# Mutational analysis of a nanobody against a Ruoffia helix-turn-helix regulator

The binder covers a largely helical surface of a helix-turn-helix transcriptional regulator from Ruoffia. Hydrophobic side chains lie there among charged and polar ones, with loops and strands at the margin.

Target sequence: MSMDHDACANLLKSISHPIRLSLVKVLSDCEEMSVGSIQKVLDLPQSTVSQQLMKLKQVNAVSTRREGTRIYYKLIDHRIKQIIEIL

Starting nanobody sequence: QVQLVESGGGVVQPGRSLRLSCAASGSGTIIATMGWYRQAPGKQRELVASIGKYLFRTNYADSVKGRFTISRDNSKNTMYLQMNSLKPEDTAVYYCYARAIDIRRGGDGELYNYWGQGTQVTVSS

Numbering is sequential along each chain, without an antibody numbering scheme. On the target, the site comprises helical residues S22, K25, V26, D29, G36, S37 and K40 to L42, loop residues C30, M33, S34, D43 and L44, and strand residues R70 and Y72. The starting binder meets V41 with CDR1, the region around V26 and L42 with CDR2, and C30, S34, K40 and R70 with CDR3.

All structures and effects described here come from prediction, and no binding was measured. Each design adds two mutations to the incumbent, the best design up to that point, and is compared with it. Because mutations arrive in pairs, explanations are inferences.

## Design 1: Y54N/L111W

Binder Y54, in CDR2, lies against target K25, V26, V41 and L42 and hydrogen-bonds to D29. Binder L111, in CDR3, contacts target K40. The binder with Y54N/L111W is predicted to underperform the starting design by a wide margin.

N54 only grazes L42, while W111 contacts K40 and V41. Asparagine is probably too small and polar to cover the surface that the ring occupied.

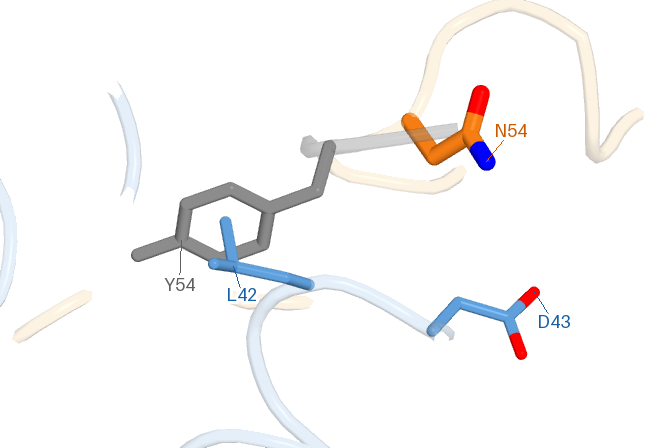
Y54N near target L42 and D43, with the old binder superposed on the new pose; close-ups show old side chains in gray, new ones in orange and target residues in blue. In every panel, a dashed line is a polar contact in that particular model; only those that persist from model to model count as bonds in the text.

## Design 2: I31L/A32S

In CDR1, I31 has no consistent target contact and A32 rests against target V41. The short version for I31L/A32S: likely better binding. This design becomes the incumbent.

L31 also stays off the target. S32 keeps the V41 contact and adds hydrogen bonds to the backbone of target K40 and V41. A small hydroxyl side chain plausibly satisfies exposed backbone groups without crowding them.

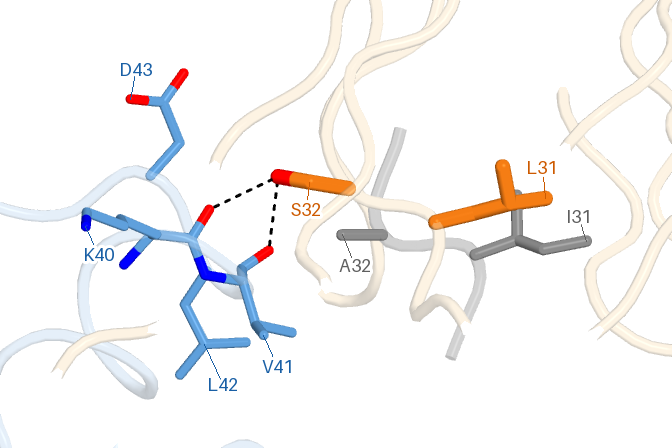
I31L/A32S beside target K40, V41, L42 and D43.

## Design 3: T33V/I103R

Binder T33 hydrogen-bonds to target D43, and binder I103 contacts target C30 and M33. T33V/I103R on the target: probable impairment.

V33, lacking a hydroxyl, loses its contact, and R103 trades nonpolar packing for a hydrogen bond to the D29 backbone. The pose shifts and binder S32 loses its backbone partners. Either substitution could be responsible.

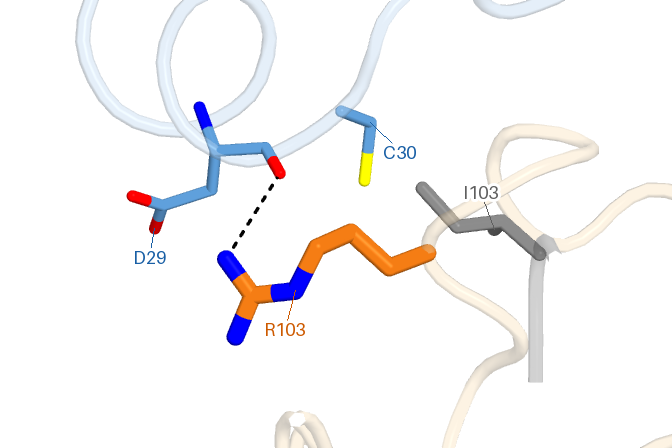
I103R near target D29 and C30, with the old binder superposed on the new pose.

## Design 4: S32I/Y54E

Binder S32 bonds to the target backbone at K40 and V41, while Y54 spans S22, K25, V26 and L42 and bonds to D29. Should the binder carry S32I/Y54E, its predicted affinity falls.

I32 touches V41 but has no hydroxyl to offer, and E54 retains only L42. Glutamate seems ill suited to a partly hydrophobic patch beside the acidic D29.

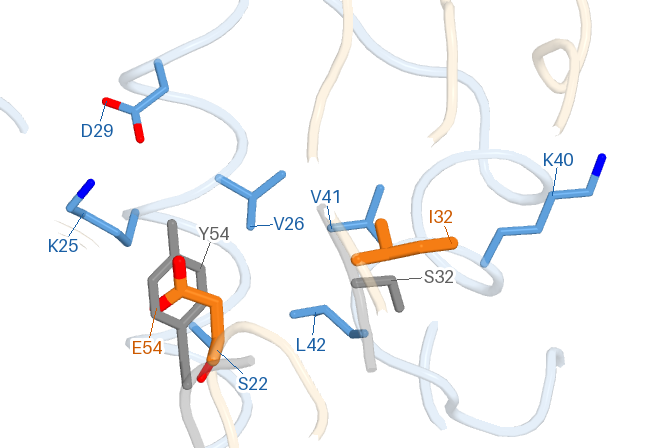
S32I/Y54E with target S22, K25, V26, D29 and K40 to L42.

## Design 5: T33P/D108T

Binder T33 bonds to target D43. In CDR3, D108 forms a salt bridge with target R70, contacts G36 and hydrogen-bonds to S34 and K40. Computed for T33P/D108T: much weaker binding.

P33 makes no consistent contact, T108 merely brushes R70, and the pose moves. Losing polar attachments in two separate loops probably destabilizes the binder's placement.

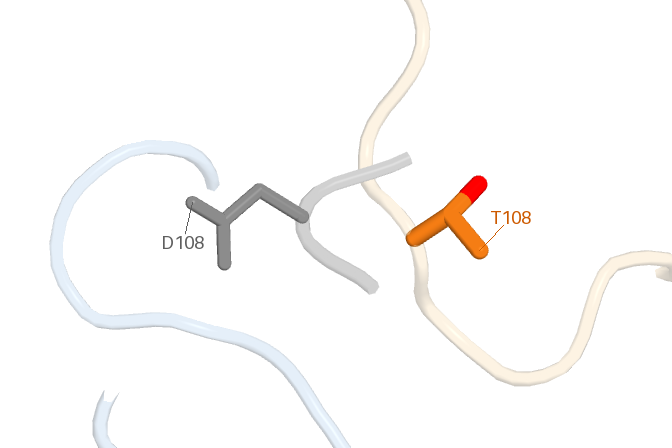
D108T, with the old binder superposed on the new pose and no target residue close enough to draw.

## Design 6: S32G/D108A

Binder S32 engages target K40 and V41, and D108 engages S34, G36, K40 and R70. The binder with S32G/D108A is expected to underperform the incumbent.

G32 and A108 make only marginal contact with V41 and R70, respectively. Both mutations remove a polar group that had partners on the target, a likely cause of the decline.

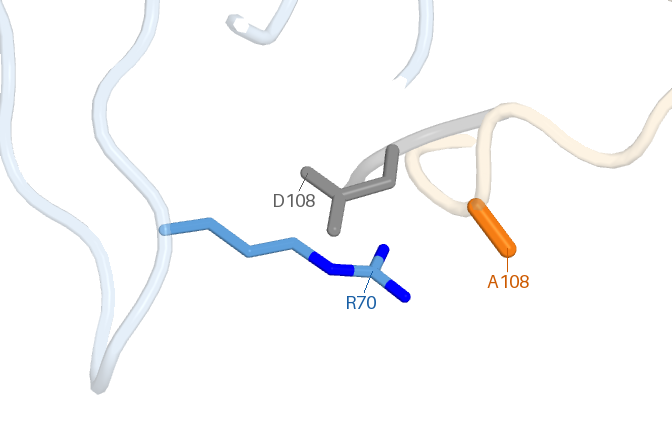
D108A near target R70, with the old binder superposed on the new pose.

## Design 7: L31I/D102R

Neither L31 in CDR1 nor D102 in CDR3 contacts the target consistently. For L31I/D102R, the short version is likely worse binding.

The new residues also stay off the target, so direct contacts do not explain the result. Binder S32 loses its hydrogen bonds to the target backbone, which may reflect an indirect change in loop shape.

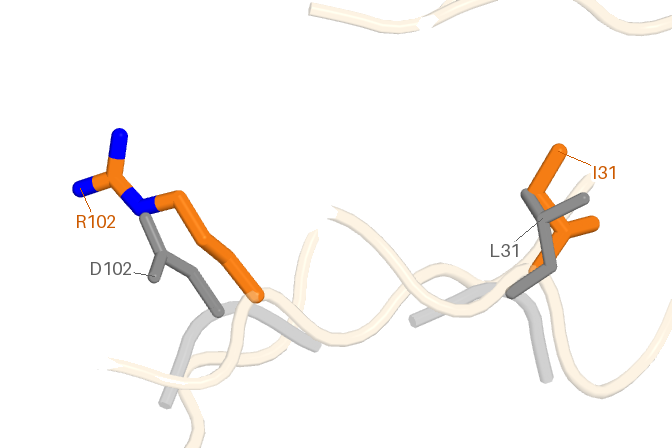
L31I/D102R, with no target residue close enough to draw.

## Design 8: G52H/I103F

Binder G52, in CDR2, has no regular target contact, while I103 lies against target C30 and M33. On the target, G52H/I103F is a probable improvement, and it becomes the incumbent.

H52 hydrogen-bonds to the V41 backbone and touches L42, and F103 lies against M33 and S37. Binder K53 also gains a salt bridge with target D29. The gain may come from a polar side chain where there was none, from the broader aromatic surface, or from both.

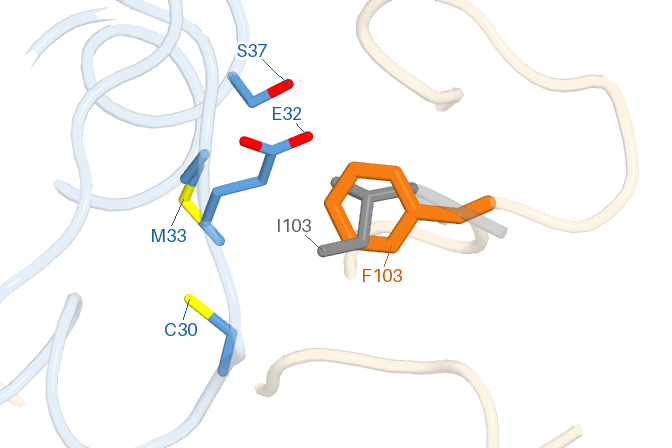
I103F with target C30, E32, M33 and S37.

## Design 9: R57L/L111K

Binder R57 forms a salt bridge with target D43, and L111 contacts target K40. With R57L/L111K, the binder's affinity is predicted to fall.

L57 loses touch with the target, while K111 stays against K40. The design thus removes a favorable charge pair and places two lysines together, and either could be costly.

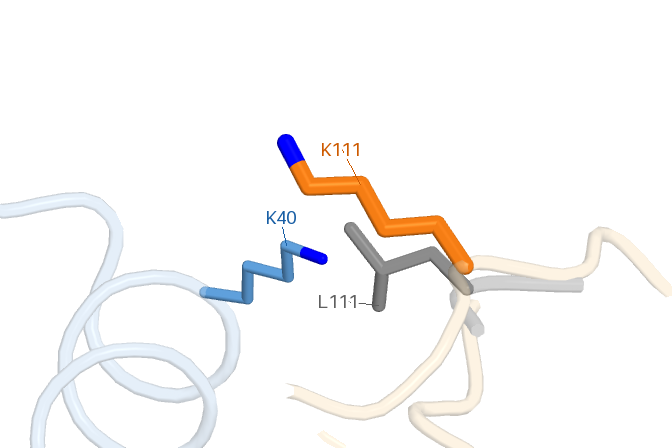
L111K beside target K40.

## Design 10: H52V/D108H

Binder H52 bonds to the target's V41 backbone and touches L42. D108 pairs with target R70 and contacts S34, G36 and S37. The computed result for H52V/D108H is far weaker binding.

V52 keeps only the L42 contact, and in a shifted pose H108 bonds to target E32 instead. That new bond apparently cannot offset the lost salt bridge and the lost bond to V41.

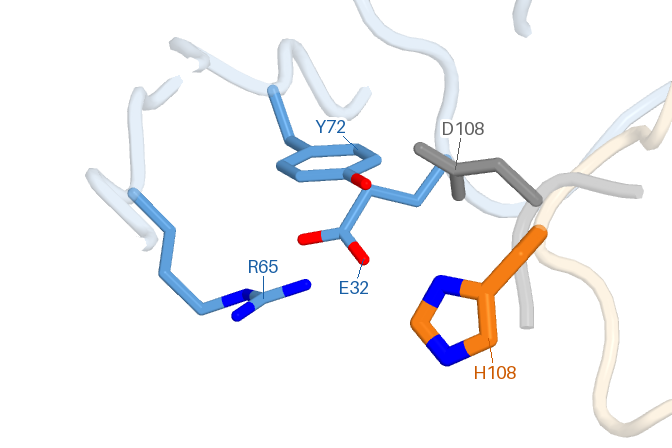
D108H with target E32, R65 and Y72, the old binder superposed on the new pose.

## Design 11: Y54E/D108S

Binder Y54 covers target K25, V26, V41 and L42 and bonds to S22 and D29, while D108 pairs with R70. The binder with Y54E/D108S is predicted to fall far short of the incumbent.

E54 reaches only K25 and L42, and S108 keeps just a main-chain bond to S37. Binder K53 also loses its salt bridge with D29. Both ends of the interface appear to loosen together.

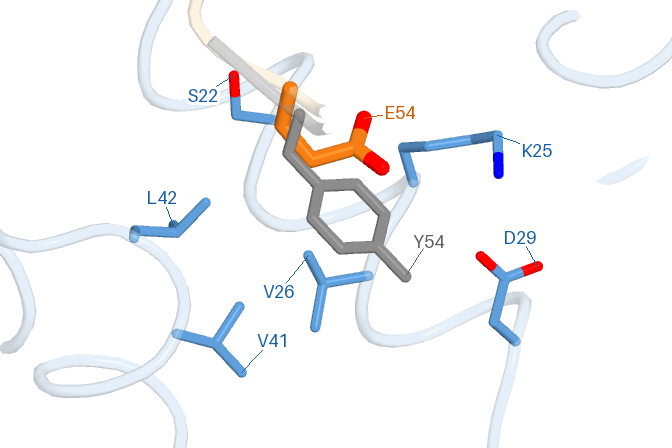
Y54E with target S22, K25, V26, D29, V41 and L42.

## Design 12: R57P/G107D

Binder R57 pairs with target D43, and G107 sits at the edge of contact with target S37, R70 and Y72. In short, R57P/G107D likely gives much worse binding.

P57 has no regular contact. D107 gains a salt bridge with R70, and binder R99 gains one with D43, so charge pairing alone does not explain the result. Introducing proline and removing glycine both restrict the backbone and may strain the loops.

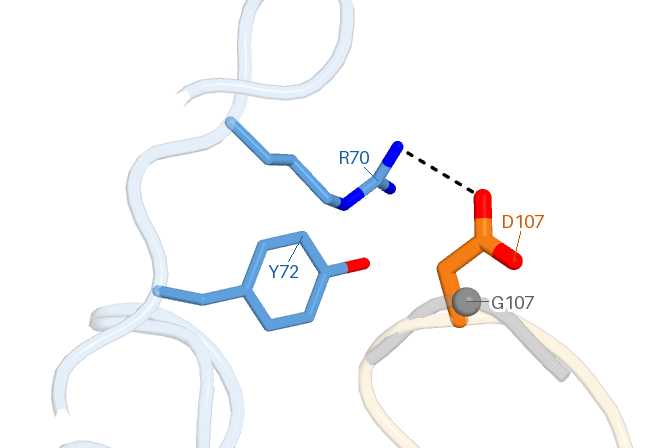
G107D beside target R70 and Y72.

## Design 13: L55R/D108Y

Binder L55 contacts target L42, and D108 engages S34, G36, S37 and R70. Against this target, L55R/D108Y is a probable impairment.

R55 touches L42 and L44 and bonds to the backbone of L42 and D43. Y108 rests against Y72 but gives up the aspartate's contacts. The loss at R70 plausibly outweighs the gains in CDR2.

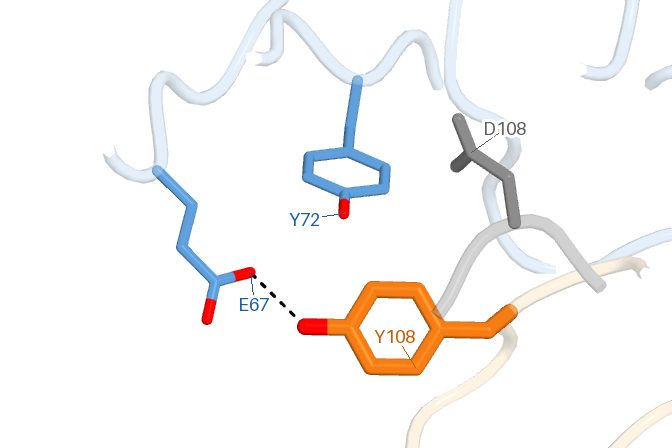
D108Y with target E67 and Y72, the old binder superposed on the new pose.

## Design 14: G107E/G109Y

Binder G107 lightly touches target S37, R70 and Y72, and the backbone of G109 bonds to target K40. If the binder carries G107E/G109Y, its expected affinity drops.

E107 only skims R70 and Y72, while Y109 contacts C30 and M33 and bonds to S37 through its main chain. The pose shifts, and binder I30 loses target M33 and V41. The glycines flanking D108 may permit a loop shape that larger residues disfavor.

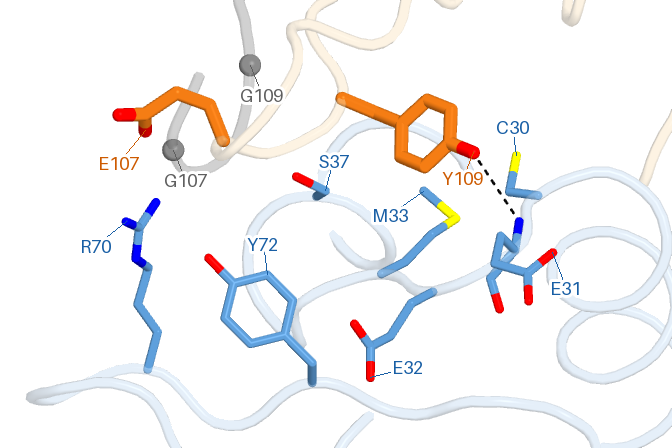
G107E/G109Y with target C30 to M33, S37, R70 and Y72.

## Design 15: F56G/I101L

Binder F56, in CDR2, makes no consistent target contact, while I101, in CDR3, lies against target S37, K40 and V41. Computed for F56G/I101L: tighter binding. The pair is carried forward.

G56 stays off the target and L101 keeps the same partners, so the contacts leave the gain unexplained. Leucine may fit slightly differently, or glycine may relax CDR2.

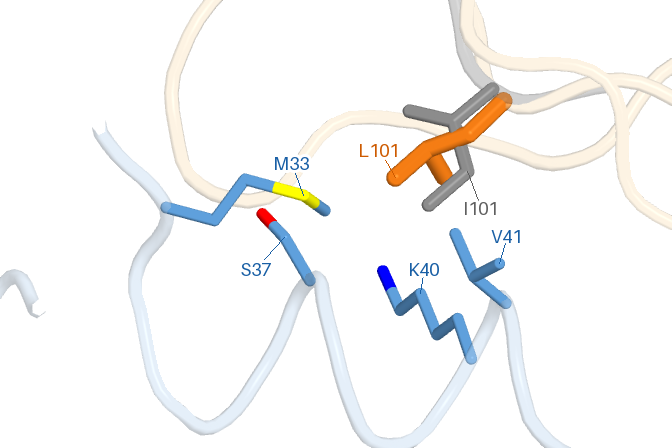
I101L with target M33, S37, K40 and V41.

## Design 16: K53G/D108G

Binder K53 and D108 form salt bridges with target D29 and R70, respectively. The binder with K53G/D108G is predicted to underperform the incumbent substantially.

G53 loses contact, and G108 scarcely reaches S37 and R70. Removing both charge pairs is the likely cause, possibly compounded by more flexible loops.

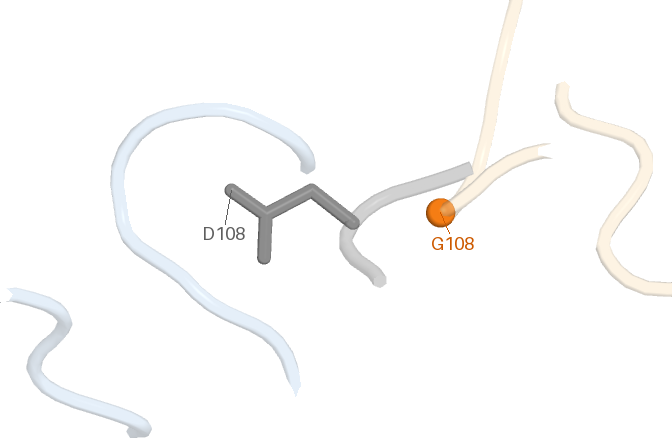
D108G, with the old binder superposed on the new pose and no target residue close enough to draw.

## Design 17: H52N/L55T

Binder H52 bonds to the target's V41 backbone, and both H52 and L55 touch target L42. The short version for H52N/L55T: likely better binding. It replaces the incumbent.

N52 preserves the V41 bond without touching L42, and T55 maintains its L42 contact. Binder I30 additionally reaches target C30. Smaller side chains may let the binder settle more closely, although the contacts change little.

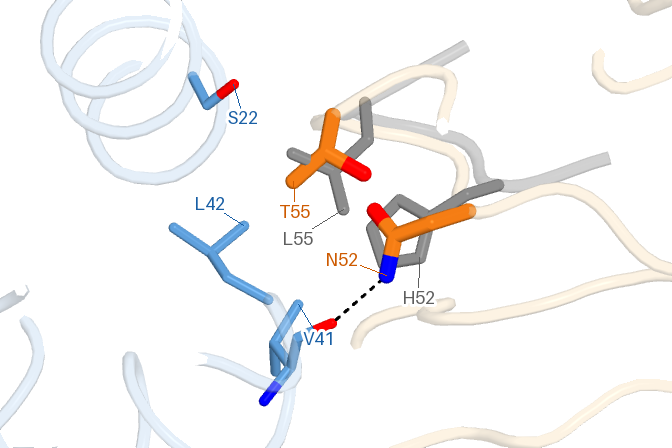
H52N/L55T with target S22, V41 and L42.

## Design 18: Y54H/L111H

Binder Y54 bonds to target S22 and D29 and covers K25, V26, V41 and L42, while L111 contacts K40. Y54H/L111H on the target: probable severe impairment.

H54 retains V26, V41 and L42 but loses the rest, and H111 remains against K40. The salt bridge from binder K53 to D29 also disappears. Histidine is probably too short to bridge the patch as tyrosine does.

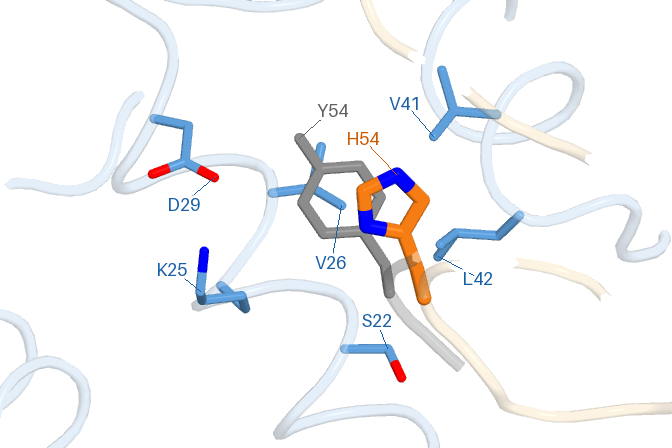
Y54H with target S22, K25, V26, D29, V41 and L42.

## Design 19: Y54F/D108G

Binder Y54 reaches target D29 with its hydroxyl while its ring covers the adjacent patch, and D108 pairs with target R70. Should the binder carry Y54F/D108G, its predicted affinity falls sharply.

F54 keeps the tyrosine's contacts except those with D29, and G108 holds only a main-chain bond to S37. The lost salt bridge may account for much of the drop, so the hydroxyl's own contribution remains unresolved.

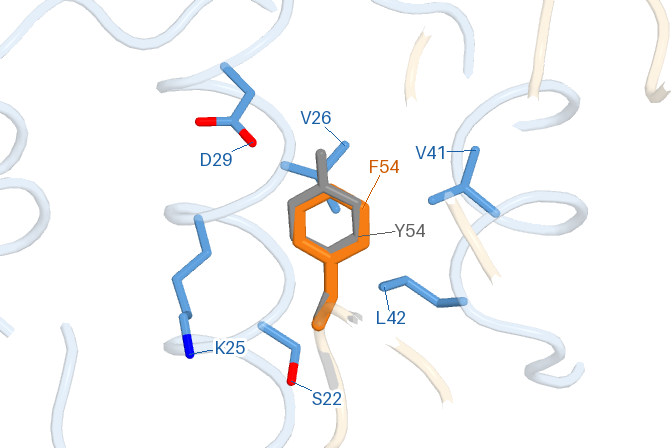
Y54F with target S22, K25, V26, D29, V41 and L42.

## Final design and the target's preferences

The best design overall is design 17, which differs from the start by I31L/A32S/G52N/L55T/F56G/I101L/I103F. It is predicted to bind far better than the starting nanobody, and its interface is modelled with confidence.

Final nanobody sequence: QVQLVESGGGVVQPGRSLRLSCAASGSGTILSTMGWYRQAPGKQRELVASINKYTGRTNYADSVKGRFTISRDNSKNTMYLQMNSLKPEDTAVYYCYARALDFRRGGDGELYNYWGQGTQVTVSS

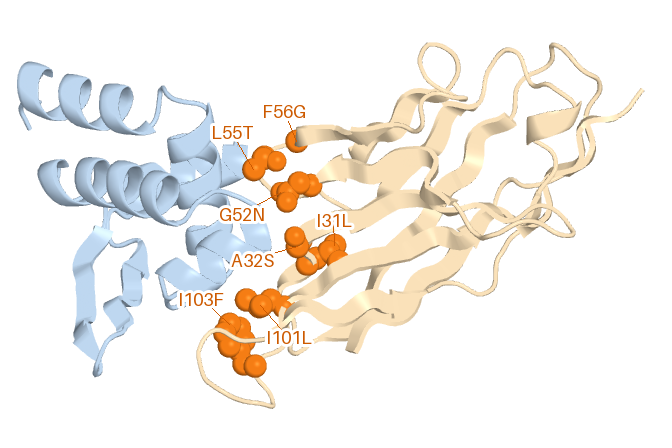
The final complex, with the target in pale blue, the binder in pale orange and side chains that differ from the start as orange spheres.

The predictions favor two anchors on the binder. Tyrosine at position 54 covers target K25, V26, V41 and L42 and bonds to D29, assisted by a salt bridge from binder K53. Aspartate at position 108, flanked by glycines, pairs with target R70 and bonds to S34. Every design replacing either anchor is predicted to bind worse, although each carries a second mutation.

Between the anchors, the predictions favor compact hydrogen-bond donors directed at the target's V41 backbone: serine at binder position 32 and asparagine at 52. Nonpolar side chains complete the interface, with binder I30 against target C30, M33 and V41, L101 against S37, K40 and V41, F103 against S37, and L111 against K40. Threonine suffices at position 55, beside target L42.

The predictions argue against shorter or acidic residues at binder position 54, loss of the charge at 108, and removal of the hydrogen-bond donors at 32 and 52. They also disfavor, with the same caveat about pairing, replacing T33 or R57 near target D43, or the glycines at 107 and 109. New contacts are not worth pursuing when they displace these existing ones.